Client: How does a small protein grip a site that mixes greasy side chains, charged ones and a strand backbone in need of hydrogen bonds? My target is a putative endonuclease from Bacteroidota, and my binder has 93 residues.

Target: MKYFTYLLYSEAFDTFYKGQTNNVLERLHRHNSGREKATARYRPWKLVWFTEKKSRPEAMALERKLKNLSKERTKEFIVKYSKGAGSDV

Starting minibinder: QNVFRGSVVIAEIKGLSEEEVRERIKEILKEFDAEMKSLLEDDGKYWLYYENKKPSDEVDEKIAESFKEKFGVKEVEVQDIYGIRDSSVLDNL

Predicted structure:
């Protein structure tokens, strides 16, 4: 069983959704289908980031940490943990 | 490299079975050294997630064009996704 922590971004509303799933593509589709009440009004959603954890508790723990980040810190997090963490010279 | 890049491709594909669509997607991705990670279908619309071993905007654009050509569709939606393989670097978050 795979466990993922993921981030969705709504460009239209400049907002994030942070969650945990065992299938990121299925969950992205579900959020965009309008079947999730909390996220339906912010459609369309893009899946912009995710990572795998070894267990559901670990994935949920990371989800909780990400939910505590402000919008600006979430953007900084994505930048830091996306395109390589190369350092400037 | 701990960071990975993948892509979600969304396309409406008609006139083929899911098995035929899956096989053509695998052929397209193999040509570009990319791997299908998951595929789902809902009401004729296919959602694909793939990862490249050597990702680039140029390769992802060529994959998208190959989708249009091989399936005879006018447009596809593409979304870039990033992530990390070893999430232990996040323990101090």
């Amino acid at each position: 069983m795979k466990y993922f922590t993921y981030l969705l971004y709504s460009e239209a509303f400049d907002t994030f959704y942070k969650g945990q799933t065992n299938n990121v593509l299925e969950r992205l589709h579900r959020h965009n289908s309008g079947r999730e009440k909390a996220t339906a009004r912010y459609r369309p959603w893009k899946l912009v980031w995710f990572t795998e954890k070894k267990s559901r508790p670990e994935a949920m723990a990371l989800e909780r940490k990400l939910k505590n980040l402000s919008k600006e810190r979430t953007k900084e997090f994505i930048v830091k943990y996306s395109k390589g963490a190369g350092s400037d010279v | 490299q701990n960071v990975f890049r993948g892509s979600v491709v969304i396309a409406e594909i008609k006139g083929l079975s899911e098995e035929e669509v899956r096989e053509r997607i695998k052929e397209i991705l193999k040509e570009f050294d990319a791997e299908m990670k998951s595929l789902l279908e809902d009401d004729g619309k296919y959602w694909l997630y793939y990862e490249n071993k050597k990702p680039s905007d140029e390769v992802d654009e060529k994959i998208a064009e190959s989708f249009k050509e091989k399936f005879g569709v006018k447009e596809v939606e593409v979304q870039d996704i990033y992530g990390i393989r070893d999430s232990s670097v996040l323990d101090n978050l």

Consultant: Your binder's sheet covers target L25, L28 and H29, its fourth strand pairs with target V48 and F50, and its third helix reaches target W49, L62, F77 and Y81. These structures are modeled, and all effects on binding are estimates that no experiment has tested.

Client: Would you expect L40R/I81Y/D91W to loosen its hold? Binder L40 meets target L25, E26 and H29, I81 meets target L47, W49 and F50, and D91's backbone bonds to target K65.

Consultant: Yes, the predicted hold loosens greatly, and the pose changes. R40 forms a salt bridge with target E26, the new tyrosine moves to target L25 and L28, and W91 finds no steady partner. The larger side chains may not fit the original arrangement.

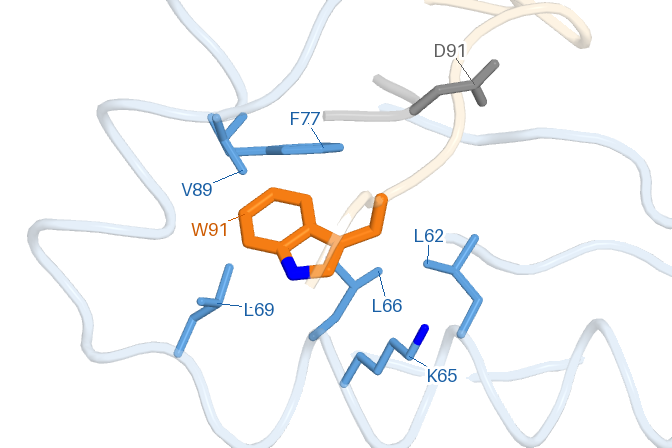
D91W near target K65 and L66, binders overlaid, with the old side chain gray, the new orange and target residues blue. These views use one predicted model apiece and draw its polar contacts as dashes; the description keeps to bonds found in a majority of the models.

Client: Characterise V8I/Y82L/I84F. Binder V8 touches target L25 and L28, Y82 supplies the strand pairing, and I84 rests against target W49 and Y81.

Consultant: Predicted binding is severely impaired. L82 keeps the pairing and F84 reaches target F77, but I8 loses target L28, and binder V3, Y49 and I81 shed contacts. Local gains may disturb the wider fit.

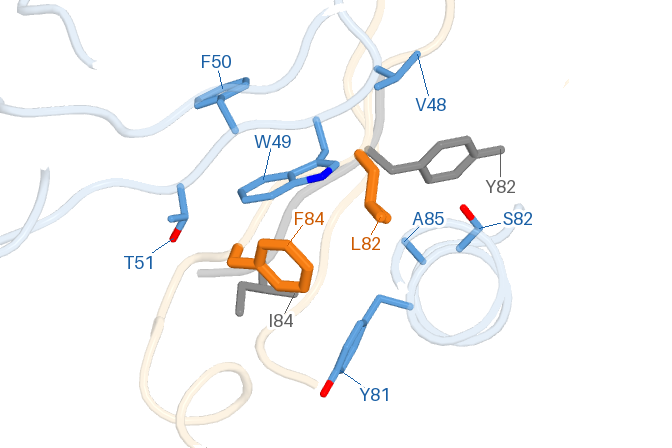
Y82L and I84F beside target W49, F50 and Y81.

Client: What is your best estimate for F4W/Y82H? Binder F4 leans on target F50, and Y82 on target S82 and K83.

Consultant: Much weaker binding, by this estimate. W4 still meets target F50, but H82 loses the backbone bond to that residue and the contact with target K83, suggesting a frayed strand pairing.

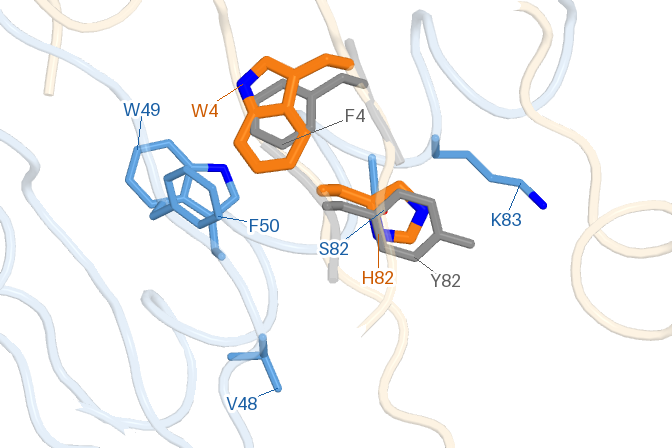
F4W and Y82H with target V48, F50 and S82.

Client: Suppose I introduce Q79E/L90I. Binder Q79 touches target K46 and bonds to target L47's backbone; L90 sits among target W49, L62, F77 and Y81. What happens?

Consultant: Expected binding drops sharply, with no reliable pose to inspect. Isoleucine branches nearer the backbone and might suit that hydrophobic cluster poorly, but either substitution could be responsible.

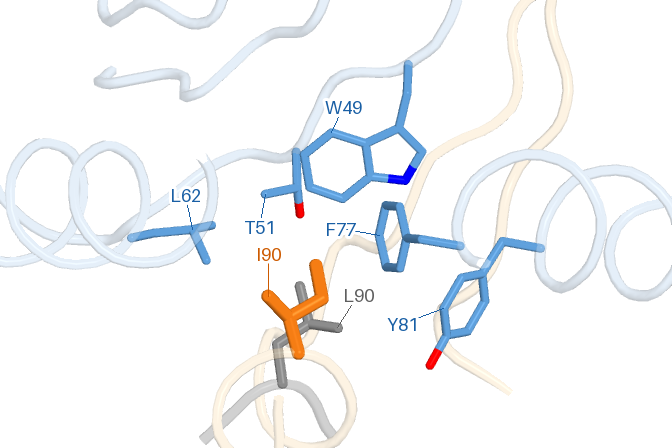
L90I with target W49, L62, F77 and Y81.

Client: Would S38F/G83Y/D91Q loosen the hold? Binder S38 touches target L25, G83 grazes target W49, F50 and Y81, and D91 bonds to target K65.

Consultant: Yes, drastically in the prediction, and the binder's placement becomes uncertain. A tyrosine replacing glycine beside the strand pairing might cause crowding.

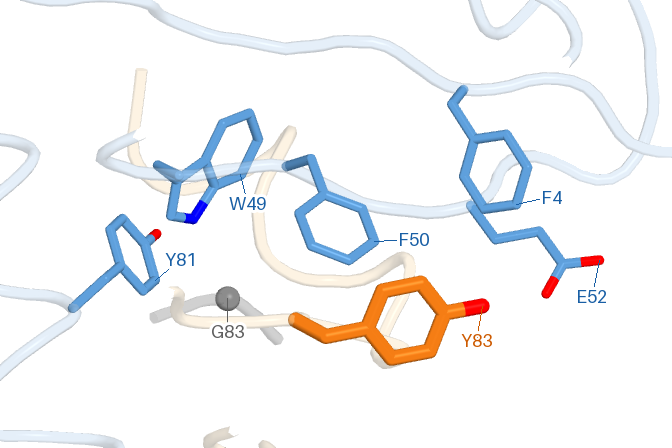
G83Y beside target W49, F50 and Y81.

Client: How would you characterise S38Y/Q79W? These binder strand positions meet target L25 and target K46 and L47, respectively.

Consultant: Modeled binding is badly impaired. Y38 keeps target L25 and W79 reaches target L28, yet binder V8 loses L28 and L40 loses target L25 and E26. The rings may displace their neighbours.

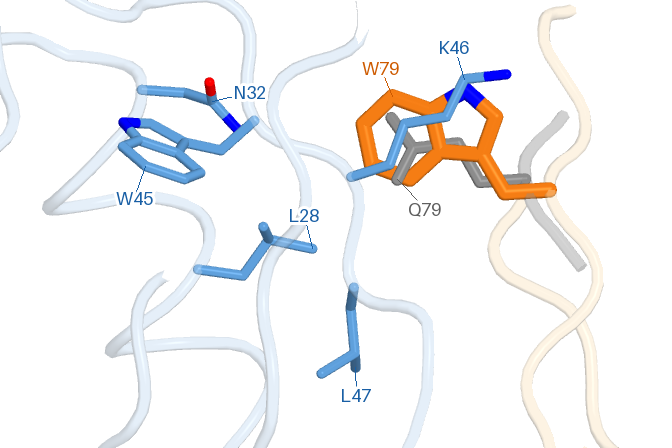
Q79W near target L28, K46 and L47.

Client: Does Q1Y/L48G/Q79M strengthen, weaken or preserve binding? Binder Q1 has no steady partner, L48 skims target L25, and Q79 meets target K46 and L47.

Consultant: It weakens it greatly, by this estimate. Y1 gains target K80 and Y81, and M79 gains target L28, but binder V8 and Y49 lose contacts on that helix. Glycine may also destabilise the binder's third strand.

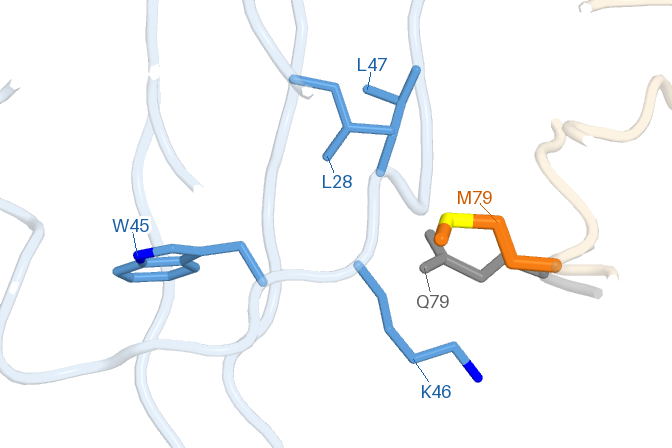
Q79M near target L28, K46 and L47.

Client: What happens with F4Y/Q79R/Y82T? Binder F4 contacts target F50, Q79 lies against target K46, and Y82 pairs with the target strand.

Consultant: Predicted binding falls steeply, without a dependable pose. Arginine near target K46 might be repelled, and threonine lacks tyrosine's broad surface, but those are guesses.

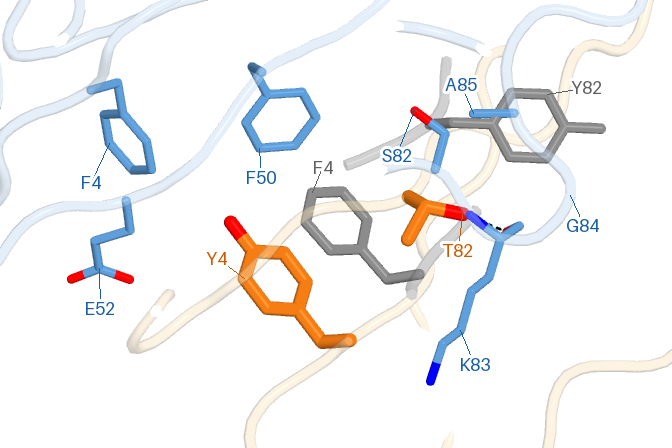
F4Y and Y82T with target F50, S82 and K83.

Client: Would you expect Y82L/S87T to loosen the grip? Beyond Y82's strand pairing, binder S87 touches target T51 and hydrogen-bonds to target E52 and K53.

Consultant: Yes, the computed grip is far looser, and no trustworthy pose emerges. Threonine's extra methyl might crowd that polar network, though Y82L also appears in an earlier weakened mutant.

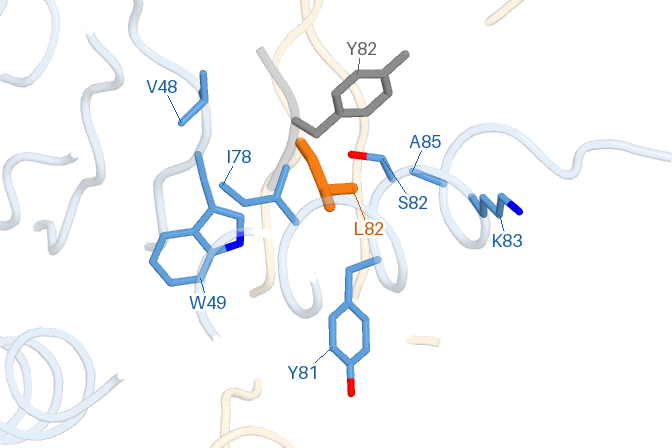
Y82L near target V48, W49 and S82.

Client: Characterise L40F/W47Y/I84V. Binder L40 covers target L25, E26 and H29; W47 covers target L25, L28, H29 and N32; I84 touches target W49 and Y81.

Consultant: Predicted binding improves, and this mutant becomes the reference, the design we build on and compare against. F40 keeps leucine's partners, Y47 adds a hydrogen bond to target H29, and V84 retains target Y81 and a backbone bond to target T51. Tyrosine's combination of ring and hydroxyl plausibly helps, though no substitution is isolated.

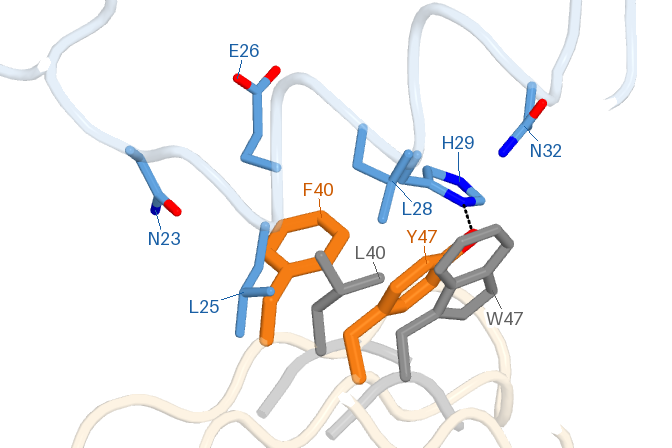
W47Y and L40F against target L25, E26, L28 and H29.

Client: Your best estimate for Q1T/Y47T/D91Q? Binder Q1 now brushes target G84, Y47 spans target L25, L28 and H29, and D91 bonds to target K65.

Consultant: Binding is estimated to weaken greatly. T47 keeps only target L25, T1 and Q91 lack steady partners, and binder S87 loses hydrogen bonds. Threonine seems too short to span that helix face.

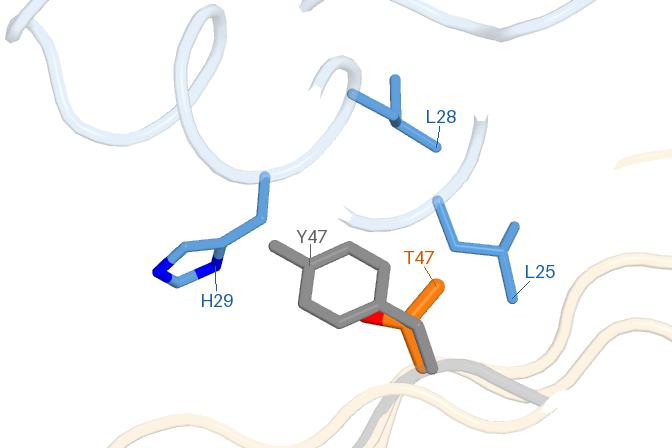
Y47T with target L25, L28 and H29.

Client: Say I introduce Y47L/Y82R/D91A, where the binder bonds to target H29, the target strand and target K65, respectively. What happens?

Consultant: Binding decreases in the prediction. The leucine preserves the helix packing without the hydrogen bond, R82 loses the strand pairing, and A91 only grazes target K65. Binder S87 also loses bonds, so a depleted polar network may explain it.

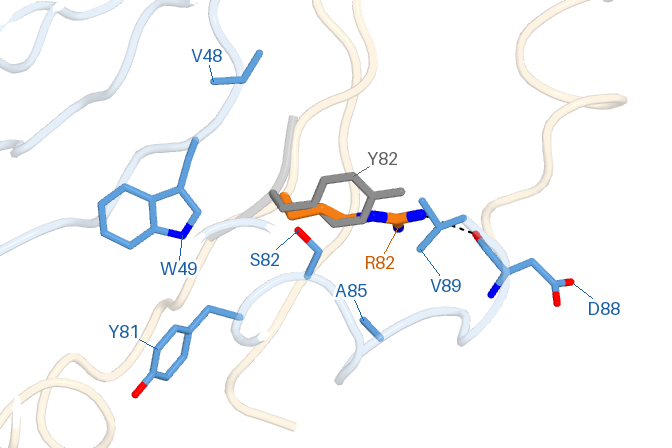
Y82R near target V48, W49 and S82.

Client: Would Q79T/I81V loosen the hold? Binder Q79 meets target K46 and L47, and I81 lies along target L47 through F50.

Consultant: No, the predicted hold tightens, making this the reference. T79 keeps target K46 while giving up the bond to target L47, V81 keeps isoleucine's partners, and binder L93 gains target L66. Compact, beta-branched residues favour strands and may let this one seat better.

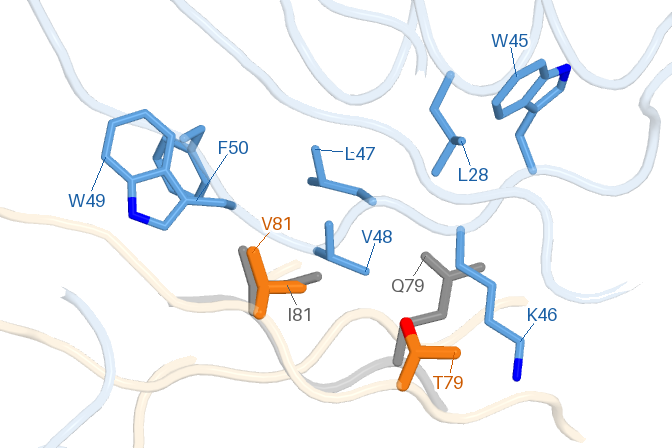
I81V and Q79T along target K46, L47, W49 and F50.

Client: Characterise F40I/K45Y/V84G. Binder F40 covers target L25, E26 and H29, K45 skims H29, and V84 touches target Y81 and T51.

Consultant: Computed binding is heavily impaired. I40 keeps the same partners and Y45 has no steady one. G84 retains the backbone bond but loses target Y81, while binder S87 sheds contacts. Glycine may leave this stretch too flexible.

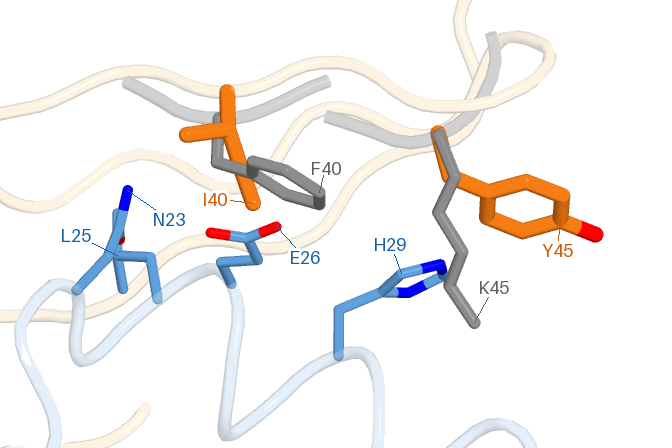
F40I and K45Y near target L25, E26 and H29.

Client: What do you estimate for P55A/G83R/L90K? Binder P55 brushes target A85, G83 grazes target W49, F50 and Y81, and L90 occupies the hydrophobic cluster.

Consultant: Far weaker binding, by this estimate. The pose changes, A55 and K90 have no steady partners, and R83 only skims target L47. Burying lysine's charge in the cluster would probably be costly.

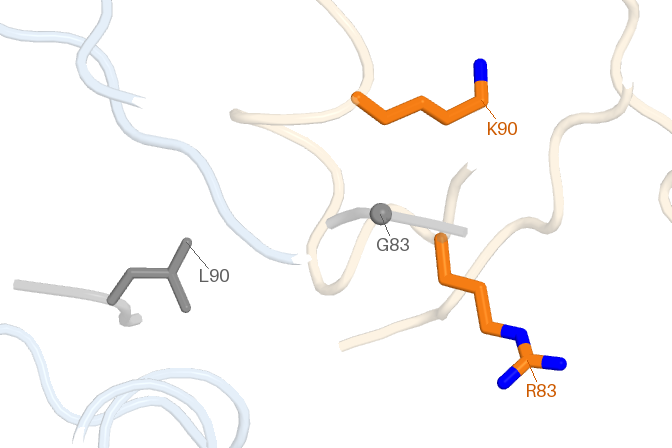
L90K and G83R, binders overlaid, with no target residues drawn.

Client: And if I introduce F4M/F40P/L90F? Binder F4 meets target F50, F40 the target helix around L25, and L90 that same cluster.

Consultant: Expected binding decreases sharply, and the pose is unresolved. Proline could disrupt the binder's second strand, and phenylalanine could overfill the cluster.

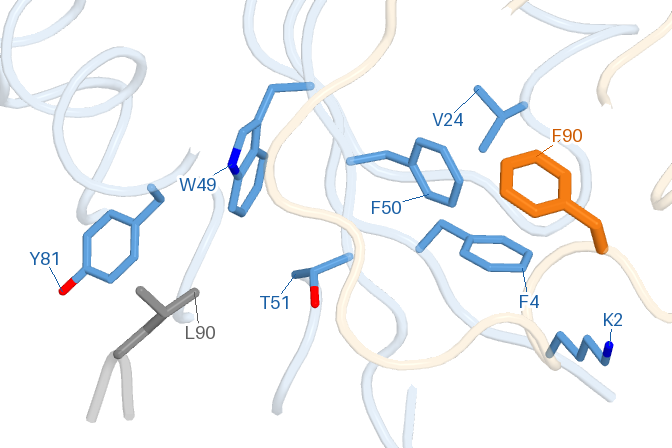
L90F laid onto the reference pose, near target W49, F50 and Y81.

Client: Would Q1I/S38F loosen the hold? Binder Q1 has no steady contact, and S38 now only grazes target L25.

Consultant: No, the predicted hold is about unchanged, so the reference stays. I1 meets target Y81 and F38 meets target F4, V24, L25 and F50, while binder L93 loses target L66. The contacts do not clearly explain why the added packing brings no gain.

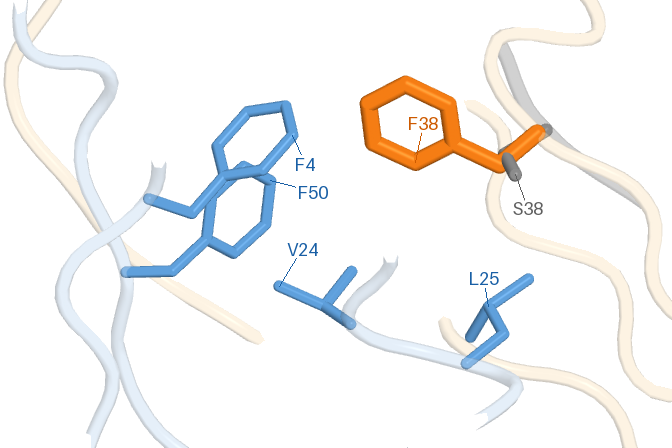
S38F among target F4, V24, L25 and F50.

Client: Characterise Q1S/D43K/K54N. None of these binder loop residues steadily touches the target.

Consultant: Predicted binding improves, and this becomes the reference. S1 merely brushes target G84, and K43 and N54 have no steady partners, so direct contacts do not explain it. Altered charge or loop preferences might contribute.

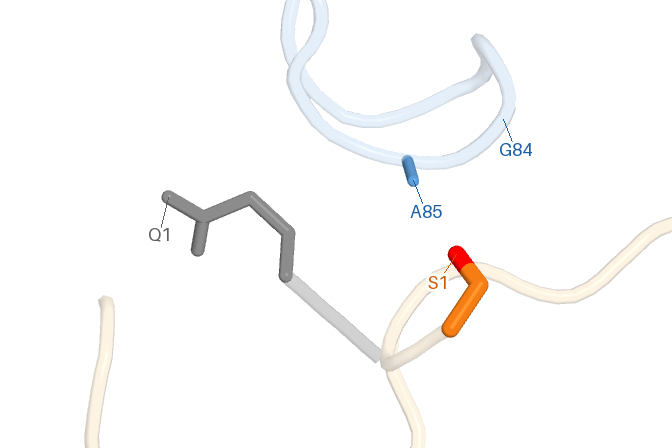
Q1S near target G84 and A85, binders overlaid.

Client: Which design comes out best overall?

Consultant: The one carrying Q1S/L40F/D43K/W47Y/K54N/Q79T/I81V/I84V. It is predicted to bind far better than the start, with a confidently modeled interface.

Final sequence: SNVFRGSVVIAEIKGLSEEEVRERIKEILKEFDAEMKSLFEDKGKYYLYYENKNPSDEVDEKIAESFKEKFGVKEVEVTDVYGVRDSSVLDNL

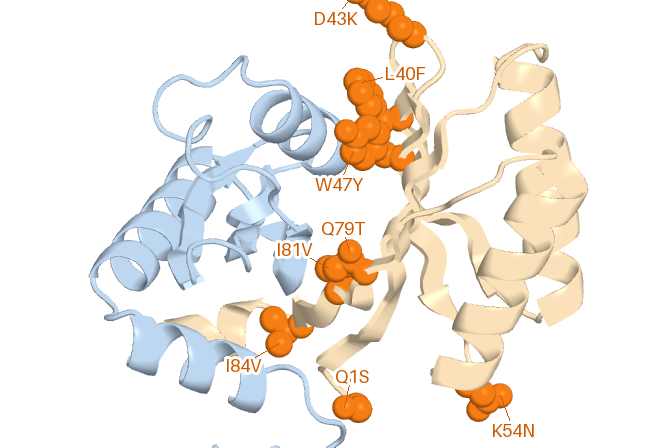
The whole final complex, target pale blue and binder pale orange, with side chains that differ from the start as orange spheres.

Client: So what does this target want from a binder?

Consultant: Against the target helix bearing L25, L28 and H29, the predictions favour aromatic packing with polar partners for the histidine: binder F40, Y47 and D42, the last also forming a salt bridge with target R35. Along the target strand they favour compact binder T79 and V81, backbone pairing through Y82, glycine at 83 and a modest hydrophobe at 84, with binder F4 and Y49 against target F50. In the binder's third helix, they favour small, polar S87 for target E52 and K53, leucine at 90 for the hydrophobic cluster, and D91's backbone bond to target K65.

The substitutions come in groups, so individual warnings are inferences. Still, the predictions argue against bulk at binder 79, 81 or 83, replacing Y82 or L90, removing the ring at 47, and putting new glycine or proline into strands. They favour side chains that let all three regions fit together over those that simply add contacts.